Client: What is the target, and where does the binder sit?

Consultant: It is a bacterial anti-sigma factor antagonist. The site is mostly helical, with a hydrophobic patch bordered by lysine and arginine side chains.

Client: The target sequence is: MQIQDRKVDDILVVQPLEKRIDASVATEFKGKMVDWINTGSTRIVLDLSNVDFIDSSGLGAIVSSLKTIGNNGDLVISGIKETVMSLFRLTRMNRVFQIFSSEQEAIQALSKR

The starting design, a 71-residue minibinder, is: SSSSERMVKMAQQMIDLDKEIITNLREIIRELEESGDGNEEEIEELEEVIKEQEAQIPYFERLAEYYRRQQ

Structure prediction before any mutation:
Amino acid sequence: MQIQDRKVDDILVVQPLEKRIDASVATEFKGKMVDWINTGSTRIVLDLSNVDFIDSSGLGAIVSSLKTIGNNGDLVISGIKETVMSLFRLTRMNRVFQIFSSEQEAIQALSKR
Amino acid sequence: SSSSERMVKMAQQMIDLDKEIITNLREIIRELEESGDGNEEEIEELEEVIKEQEAQIPYFERLAEYYRRQQ
């Protein structure tokens, strides 16, 4: 699974380069998120701007990453496409995650906290 | 696999996802409760999401049963 990651101050920006986050990659994605969180990167922007499709395994991995952070940080989402947003609305995850239209807005929001 | 079989699979996938979301959100709520005061609004919002996911499960269970009987 191809993922770009970068730091802006203490914020980790994670950008999957895959068009799909599905069962074929969900375990690897969750594993990378857990590793980052456990090594101290607990304020995360997940940039989904390259992602056209997420299945139930992919969304489960994203929710599990939020649970791993718990009360010790923040996970916010940016750049979500309408196909993926429809799954978020169906599962009410648009009420659980803060979602921003751009990486820059998400980074600014986390910087004010 | 038939059209009915695909509908059963979709319904089961939604049930499994709803259960996974509920489990993870309950753990988040427990951590917020353990961290003390100031989290009441966030906990209430998460509890509302859980309630909505719990309501979806019997709907998808009935949908799966309906299409199983179409085979």
């Amino acid at each position: 699974m191809q993922i770009q990651d970068r730091k802006v101050d203490d914020i980790l920006v994670v950008q999957p380069l895959e068009k799909r986050i599905d069962a074929s990659v969900a375990t690897e994605f969750k594993g990378k998120m857990v590793d980052w969180i456990n090594t101290g990167s607990t304020r995360i922007v997940l940039d989904l701007s390259n992602v056209d499709f997420i299945d139930s395994s992919g969304l489960g991995a994203i929710v599990s990453s939020l649970k791993t952070i718990g009360n010790n940080g923040d996970l916010v989402i940016s750049g979500i496409k309408e196909t993926v947003m429809s799954l978020f609305r169906l599962t009410r995850m648009n009420r659980v995650f803060q979602i921003f239209s751009s990486e820059q807005e998400a980074i600014q929001a986390l910087s004010k906290r | 696999s038939s059209s009915s079989e695909r509908m059963v699979k979709m319904a089961q996938q939604m049930i499994d996802l709803d259960k996974e979301i509920i489990t993870n959100l309950r753990e988040i709520i427990r951590e917020l409760e353990e961290s003390g005061d100031g989290n009441e609004e966030e906990i209430e919002e998460l509890e509302e999401v859980i309630k909505e996911q719990e309501a979806q499960i019997p709907y998808f269970e009935r949908l799966a049963e309906y299409y199983r009987r179409q085979q």

Consultant: The binder's first two helices form the interface. All structures and binding effects here are computed predictions, not experimental measurements.

Client: What happens with L46Y? Binder L46, on helix 2, rests against target V96.

Consultant: It is expected to enhance affinity, so this mutant becomes the running best. Tyrosine keeps the V96 contact, and its broad ring may cover that hydrophobic residue better. Elsewhere, the binder gains contacts with target R92 and R95 but loses backbone hydrogen bonds to L90 and T91.

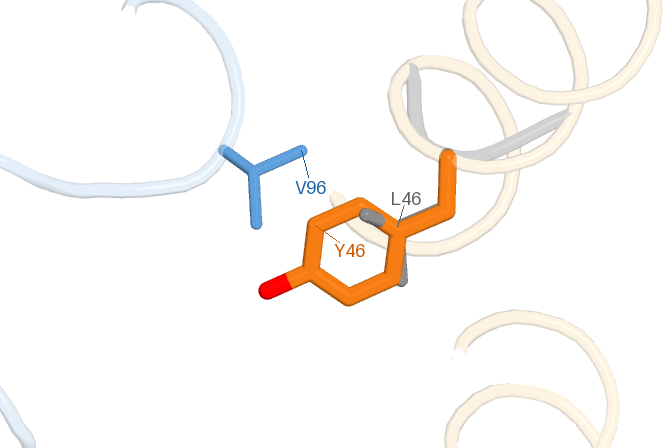
L46Y beside target V96, with the old side chain gray, the new one orange and target residues blue. Each close-up shows one of several predicted models, with close polar atoms joined by dashes; a bond that most other predictions lack is treated as absent in the text.

Client: What about E20H with I28M, on helix 1? E20 lies against target G60, and I28 against L66 and K67.

Consultant: The pair is expected to enhance affinity, and both edits are carried forward. H20 hydrogen-bonds to target S64 and the G60 backbone and reaches V63, while M28 keeps isoleucine's partners. Histidine's ring plausibly suits the space a glycine leaves open, but neither edit is tested alone.

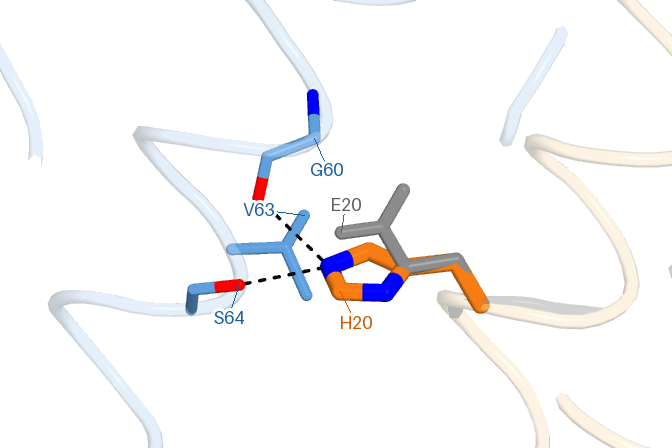
E20H with target G60, V63 and S64.

Client: And E45I with Q53A, on helix 2? E45 forms a salt bridge with target R95, and Q53 leans on T91.

Consultant: A large reduction in affinity is expected, and neither is kept. The mutant cannot be placed reliably on the target. Removing a charge partner and shortening a contacting side chain could both contribute.

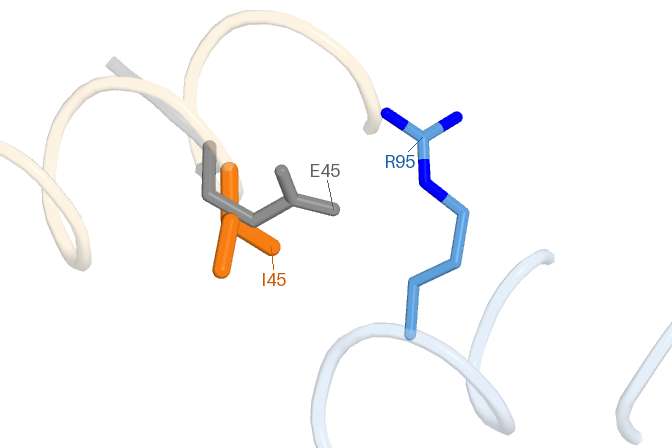
E45I overlaid on the earlier design's pose, with target R95.

Client: Binder V49, on helix 2, nestles among target R92, R95 and V96. How does V49Y fare?

Consultant: It is expected to reduce affinity sharply and is dropped. No trustworthy binding arrangement emerges. My inference is that valine fills a snug space that cannot take an aromatic ring.

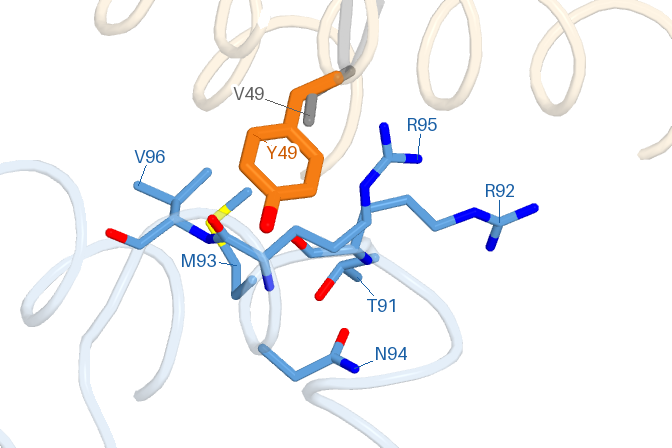
V49Y overlaid on the earlier design's pose, with target residues T91 through V96.

Client: What does Q13H do? Q13, on helix 1, only grazes target S56.

Consultant: Expected affinity falls steeply, so glutamine stays. The modelled placement becomes uncertain, and such a faint original contact does not explain an effect this large.

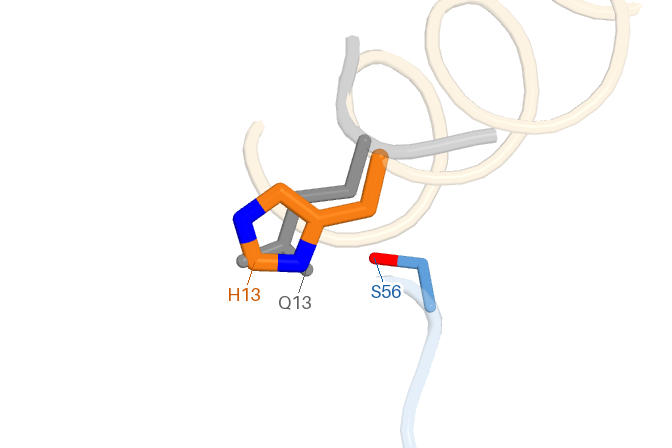
Q13H near target S56.

Client: How about I21A with L32I, on helix 1? I21 sits against target T91 and M93, while L32 just brushes N71.

Consultant: Together they are expected to reduce affinity greatly, and both are discarded. There is no dependable pose to inspect. Alanine probably leaves a hollow over the hydrophobic patch, although L32I may share responsibility.

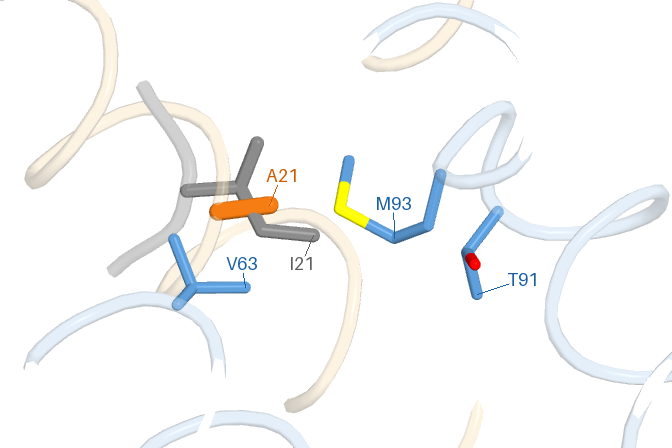
I21A with target V63, T91 and M93.

Client: What about Q13D, at that same glutamine skimming target S56?

Consultant: This edit is expected to enhance affinity and joins the running best. Aspartate still hardly meets S56, though binder Q53 gains a hydrogen bond to target R92. A short, acidic side chain may suit the position better than glutamine or histidine, but the local contacts do not show why.

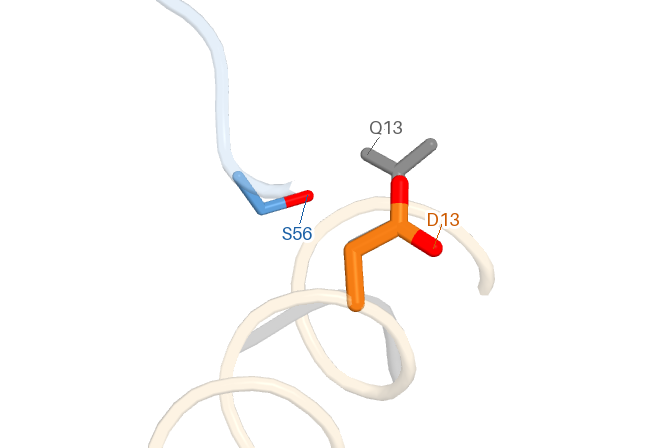
Q13D near target S56.

Client: Binder Q53 now touches target T91 and hydrogen-bonds to R92. What does Q53N bring?

Consultant: Expected affinity is essentially unchanged, so it is not adopted. N53 trades those contacts for a hydrogen bond to the T91 backbone. Binder M14 gains target L87 while V49 loses R95, and the exchanges seem to cancel.

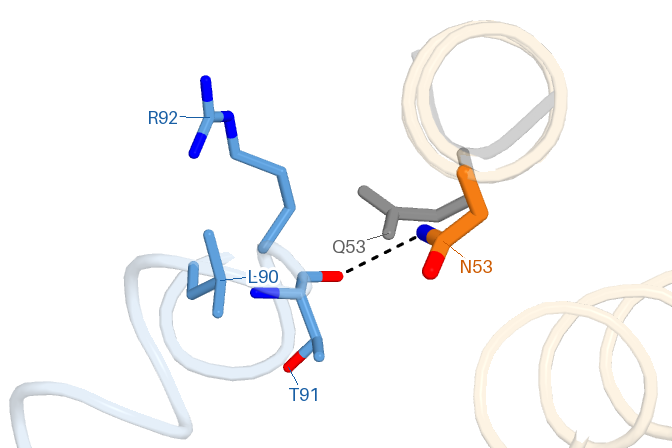
Q53N with target L90, T91 and R92.

Client: And D13L with E52K? D13 is lightly in touch with target S56, and E52, on helix 2, forms salt bridges with R92 and R95.

Consultant: They are expected to reduce affinity severely and are set aside. The binder's position is unresolved. Lysine facing arginines probably turns attraction into repulsion, but the mutant also gives up the favorable aspartate at 13.

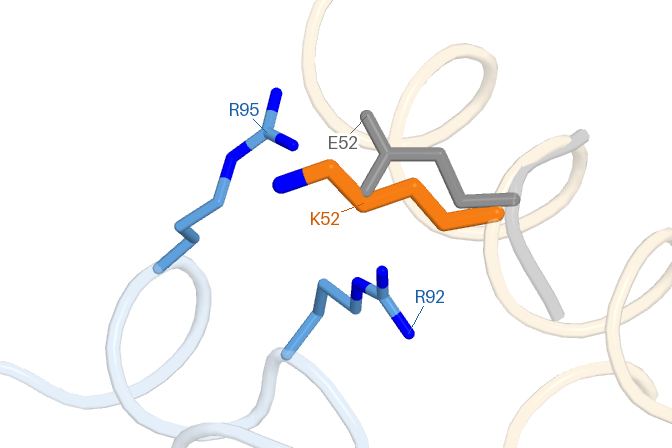
E52K overlaid on the earlier design's pose, with target R92 and R95.

Client: Binder N39 is in a loop and makes no lasting contact with the target. What of N39F?

Consultant: It is expected to reduce affinity, so asparagine remains. Phenylalanine finds no partner either, and the bond from binder Q53 to target R92 disappears. The cause may be indirect, since asparagine often accommodates turns better than a bulky hydrophobic residue.

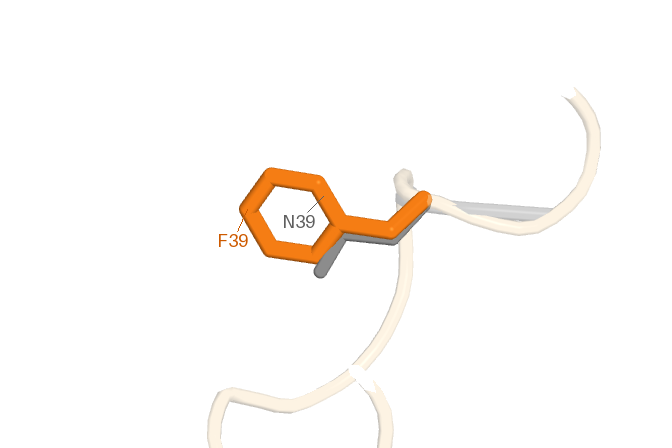
N39F, with no target residue near enough to draw.

Client: What about I21M with L32S? Again, I21 contacts target T91 and M93, and L32 grazes N71.

Consultant: A large drop in affinity is expected, and neither edit survives. M21 keeps M93 but exchanges T91 for L59 and V63, while S32 stays marginal. Binder H20 loses its hold on target G60 and V63, so the longer methionine may be displacing its neighbor, though its effect is not isolated.

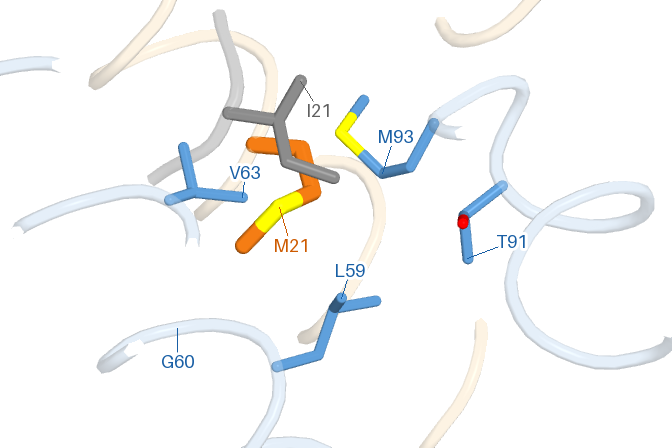
I21M with target L59, G60, V63, T91 and M93.

Client: Binder M28 lies against target L66 and K67. How does M28R do?

Consultant: Arginine is expected to reduce affinity substantially, so methionine stays. R28 hydrogen-bonds to the target's G70 backbone but abandons L66 and K67, and binder N24 also loses K67. A positive charge beside that lysine probably fits less well than nonpolar isoleucine or methionine.

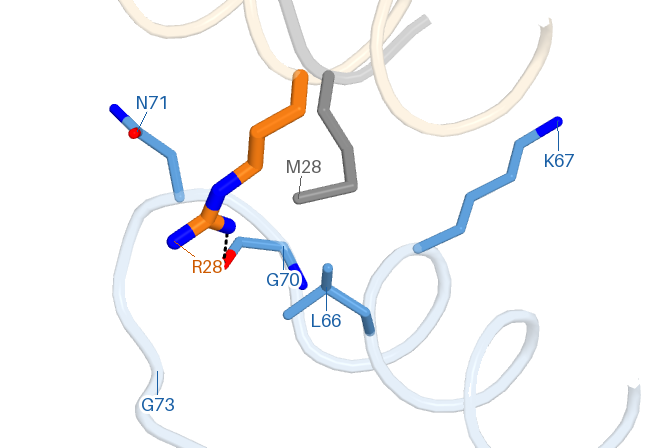
M28R with target L66, K67, G70, N71 and G73.

Client: What happens with L32K plus Q53N? L32 has its faint contact with target N71, and Q53 meets T91 and R92.

Consultant: The combination is expected to enhance affinity and becomes the running best. K32 hydrogen-bonds to N71, and N53 to both R92 and the T91 backbone. Binder M14 and I21 also gain target L87 and V63, respectively. Because Q53N alone is predicted to be neutral, the gain likely depends on lysine reaching a polar partner, by itself or in cooperation with N53.

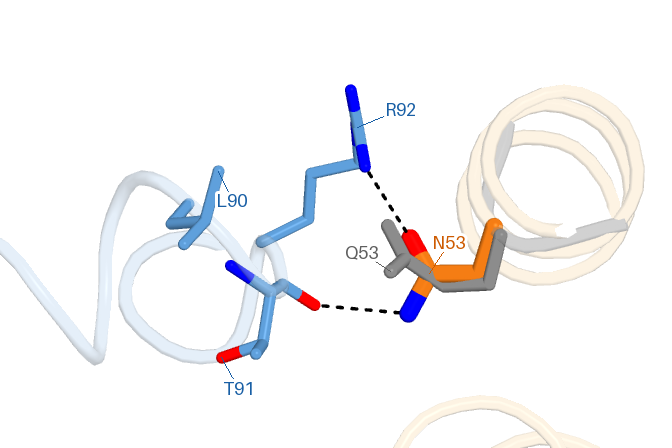
Q53N with target L90, T91 and R92.

Client: And E45T, at the glutamate that pairs with target R95?

Consultant: Little change in affinity is expected, and the running best keeps E45. Threonine still touches R95 without the salt bridge, and binder Q56 loses a hydrogen bond to target R92. That bridge seems dispensable, perhaps because binder E48 and E52 also serve R95.

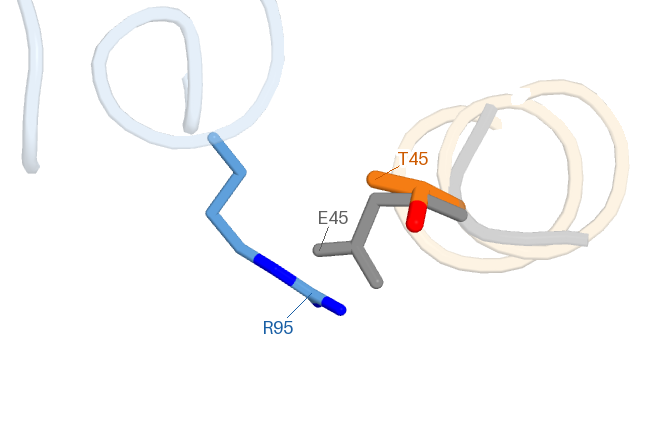
E45T with target R95.

Client: What about L17R with E52S? L17, on helix 1, covers target S56, L59 and T91, and E52 pairs with R92 and R95.

Consultant: These edits are expected to reduce affinity heavily and are not retained. No convincing complex is modelled. Burying a charge against L59 could be costly, as could removing the acid from the arginines, and the two cannot be separated.

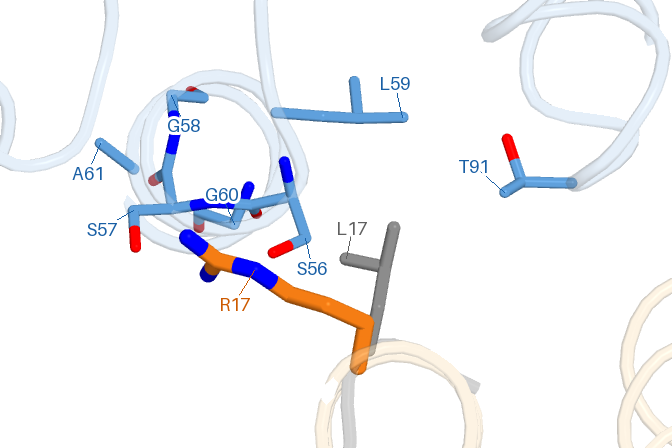
L17R overlaid on the earlier design's pose, with target residues S56 through A61 and T91.

Client: Binder E42, on helix 2, has no consistent partner on the target. What does E42K do?

Consultant: Expected affinity stays about level, so the edit is left out. Lysine likewise makes no stable contact, which probably explains why either charge is tolerated. Elsewhere, binder E27 gains a salt bridge with target K67, and E31 touches G70, without evident benefit.

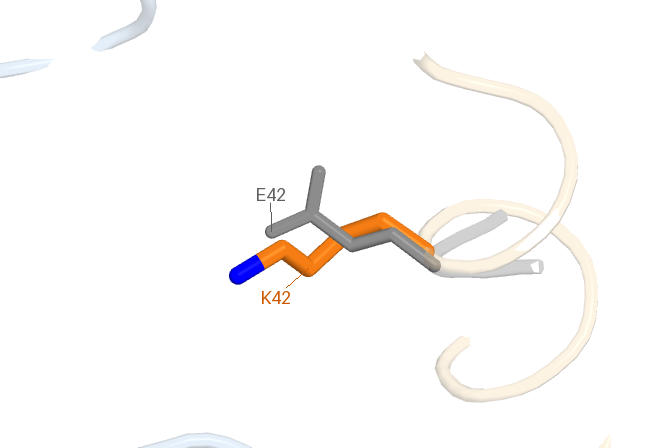
E42K, with no target residue within drawing range.

Client: How about L25W? L25, on helix 1, touches target V96.

Consultant: Tryptophan is expected to reduce affinity by a wide margin, and leucine stays. The mutant has no reliable docked position. The double ring is probably too large for the space between the binder's helices and the hydrophobic patch.

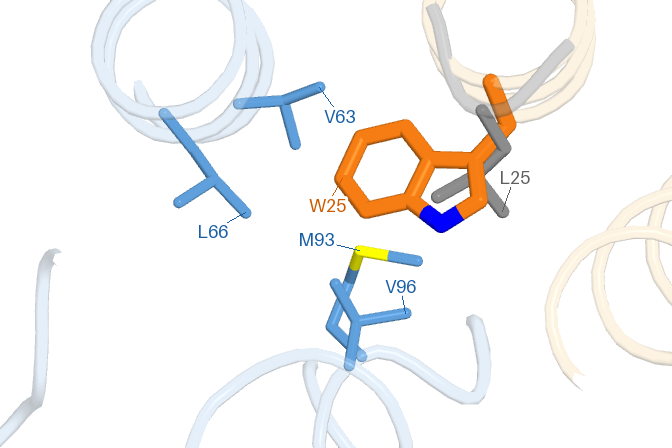
L25W with target V63, L66, M93 and V96.

Client: And Y46N with E48K, on helix 2? Y46 covers target V96, and E48 forms a salt bridge with R95.

Consultant: Reduced affinity is expected, so both are rejected. N46 scarcely reaches V96, K48 has no regular partner, and hydrogen bonds to target N71 and R92 are lost elsewhere. Less hydrophobic cover and a reversed charge are both plausible causes.

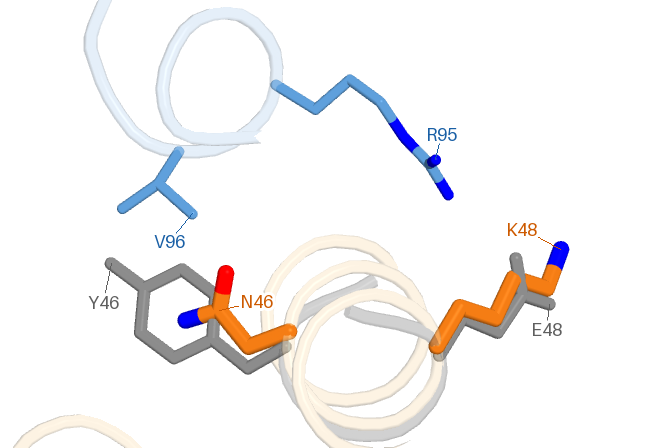
Y46N and E48K with target R95 and V96.

Client: What about E27D with N53A? E27, on helix 1, lies along target K67, and N53 hydrogen-bonds to R92 and the T91 backbone.

Consultant: This mutant is expected to reduce affinity and is not carried forward. D27 still meets K67, but A53 loses its partners, and contacts from binder L17, I21 and V49 thin out. I suspect the missing amide at 53, although the edits are not tested apart.

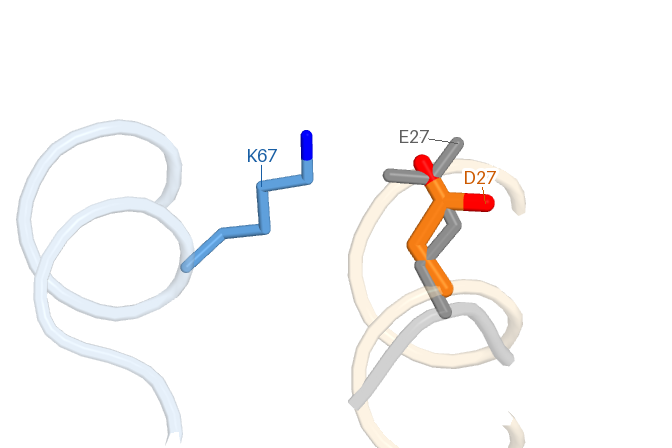
E27D with target K67.

Client: Which design is best overall?

Consultant: The one carrying Q13D, E20H, I28M, L32K, L46Y and Q53N. It is expected to enhance affinity greatly over the start, and its interface is modelled with confidence. Its sequence is: SSSSERMVKMAQDMIDLDKHIITNLREMIREKEESGDGNEEEIEEYEEVIKENEAQIPYFERLAEYYRRQQ

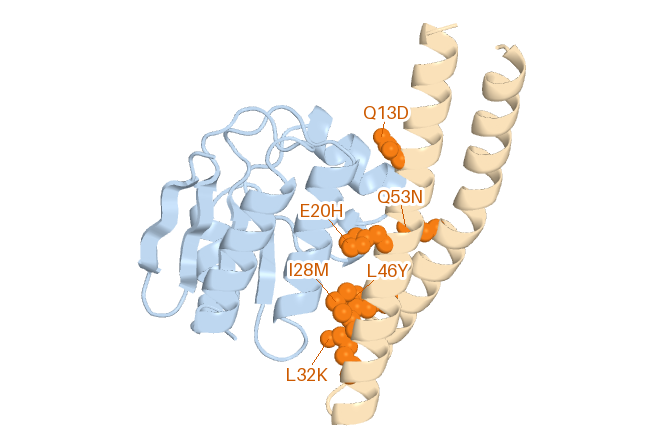
The whole final complex, with the target pale blue, the binder pale orange and side chains that differ from the start as orange spheres.

Client: So what does this target want from a binder?

Consultant: The predictions favor a closely fitted hydrophobic center, with binder M14, L17, I21, L25, M28 and V49 covering target L59, V63, L66, L87, L90, M93 and V96. Tyrosine is favored at 46, but large rings at 25 or 49 and arginine at 28 are strongly disfavored. Paired edits also caution against replacing L17 or I21.

Around that center, the predictions favor hydrogen-bonding side chains: binder H20 toward target G60 and S64, K32 toward N71, and an amide at 53 toward T91 and R92. Aspartate is preferred at 13, for unclear reasons. Glutamates at 48 and 52 appear to suit the target's arginines, though that evidence comes from paired edits, while 42 and 45 allow some freedom. Avoid histidine at 13, phenylalanine in the loop at 39, and positive charges facing target R92 and R95.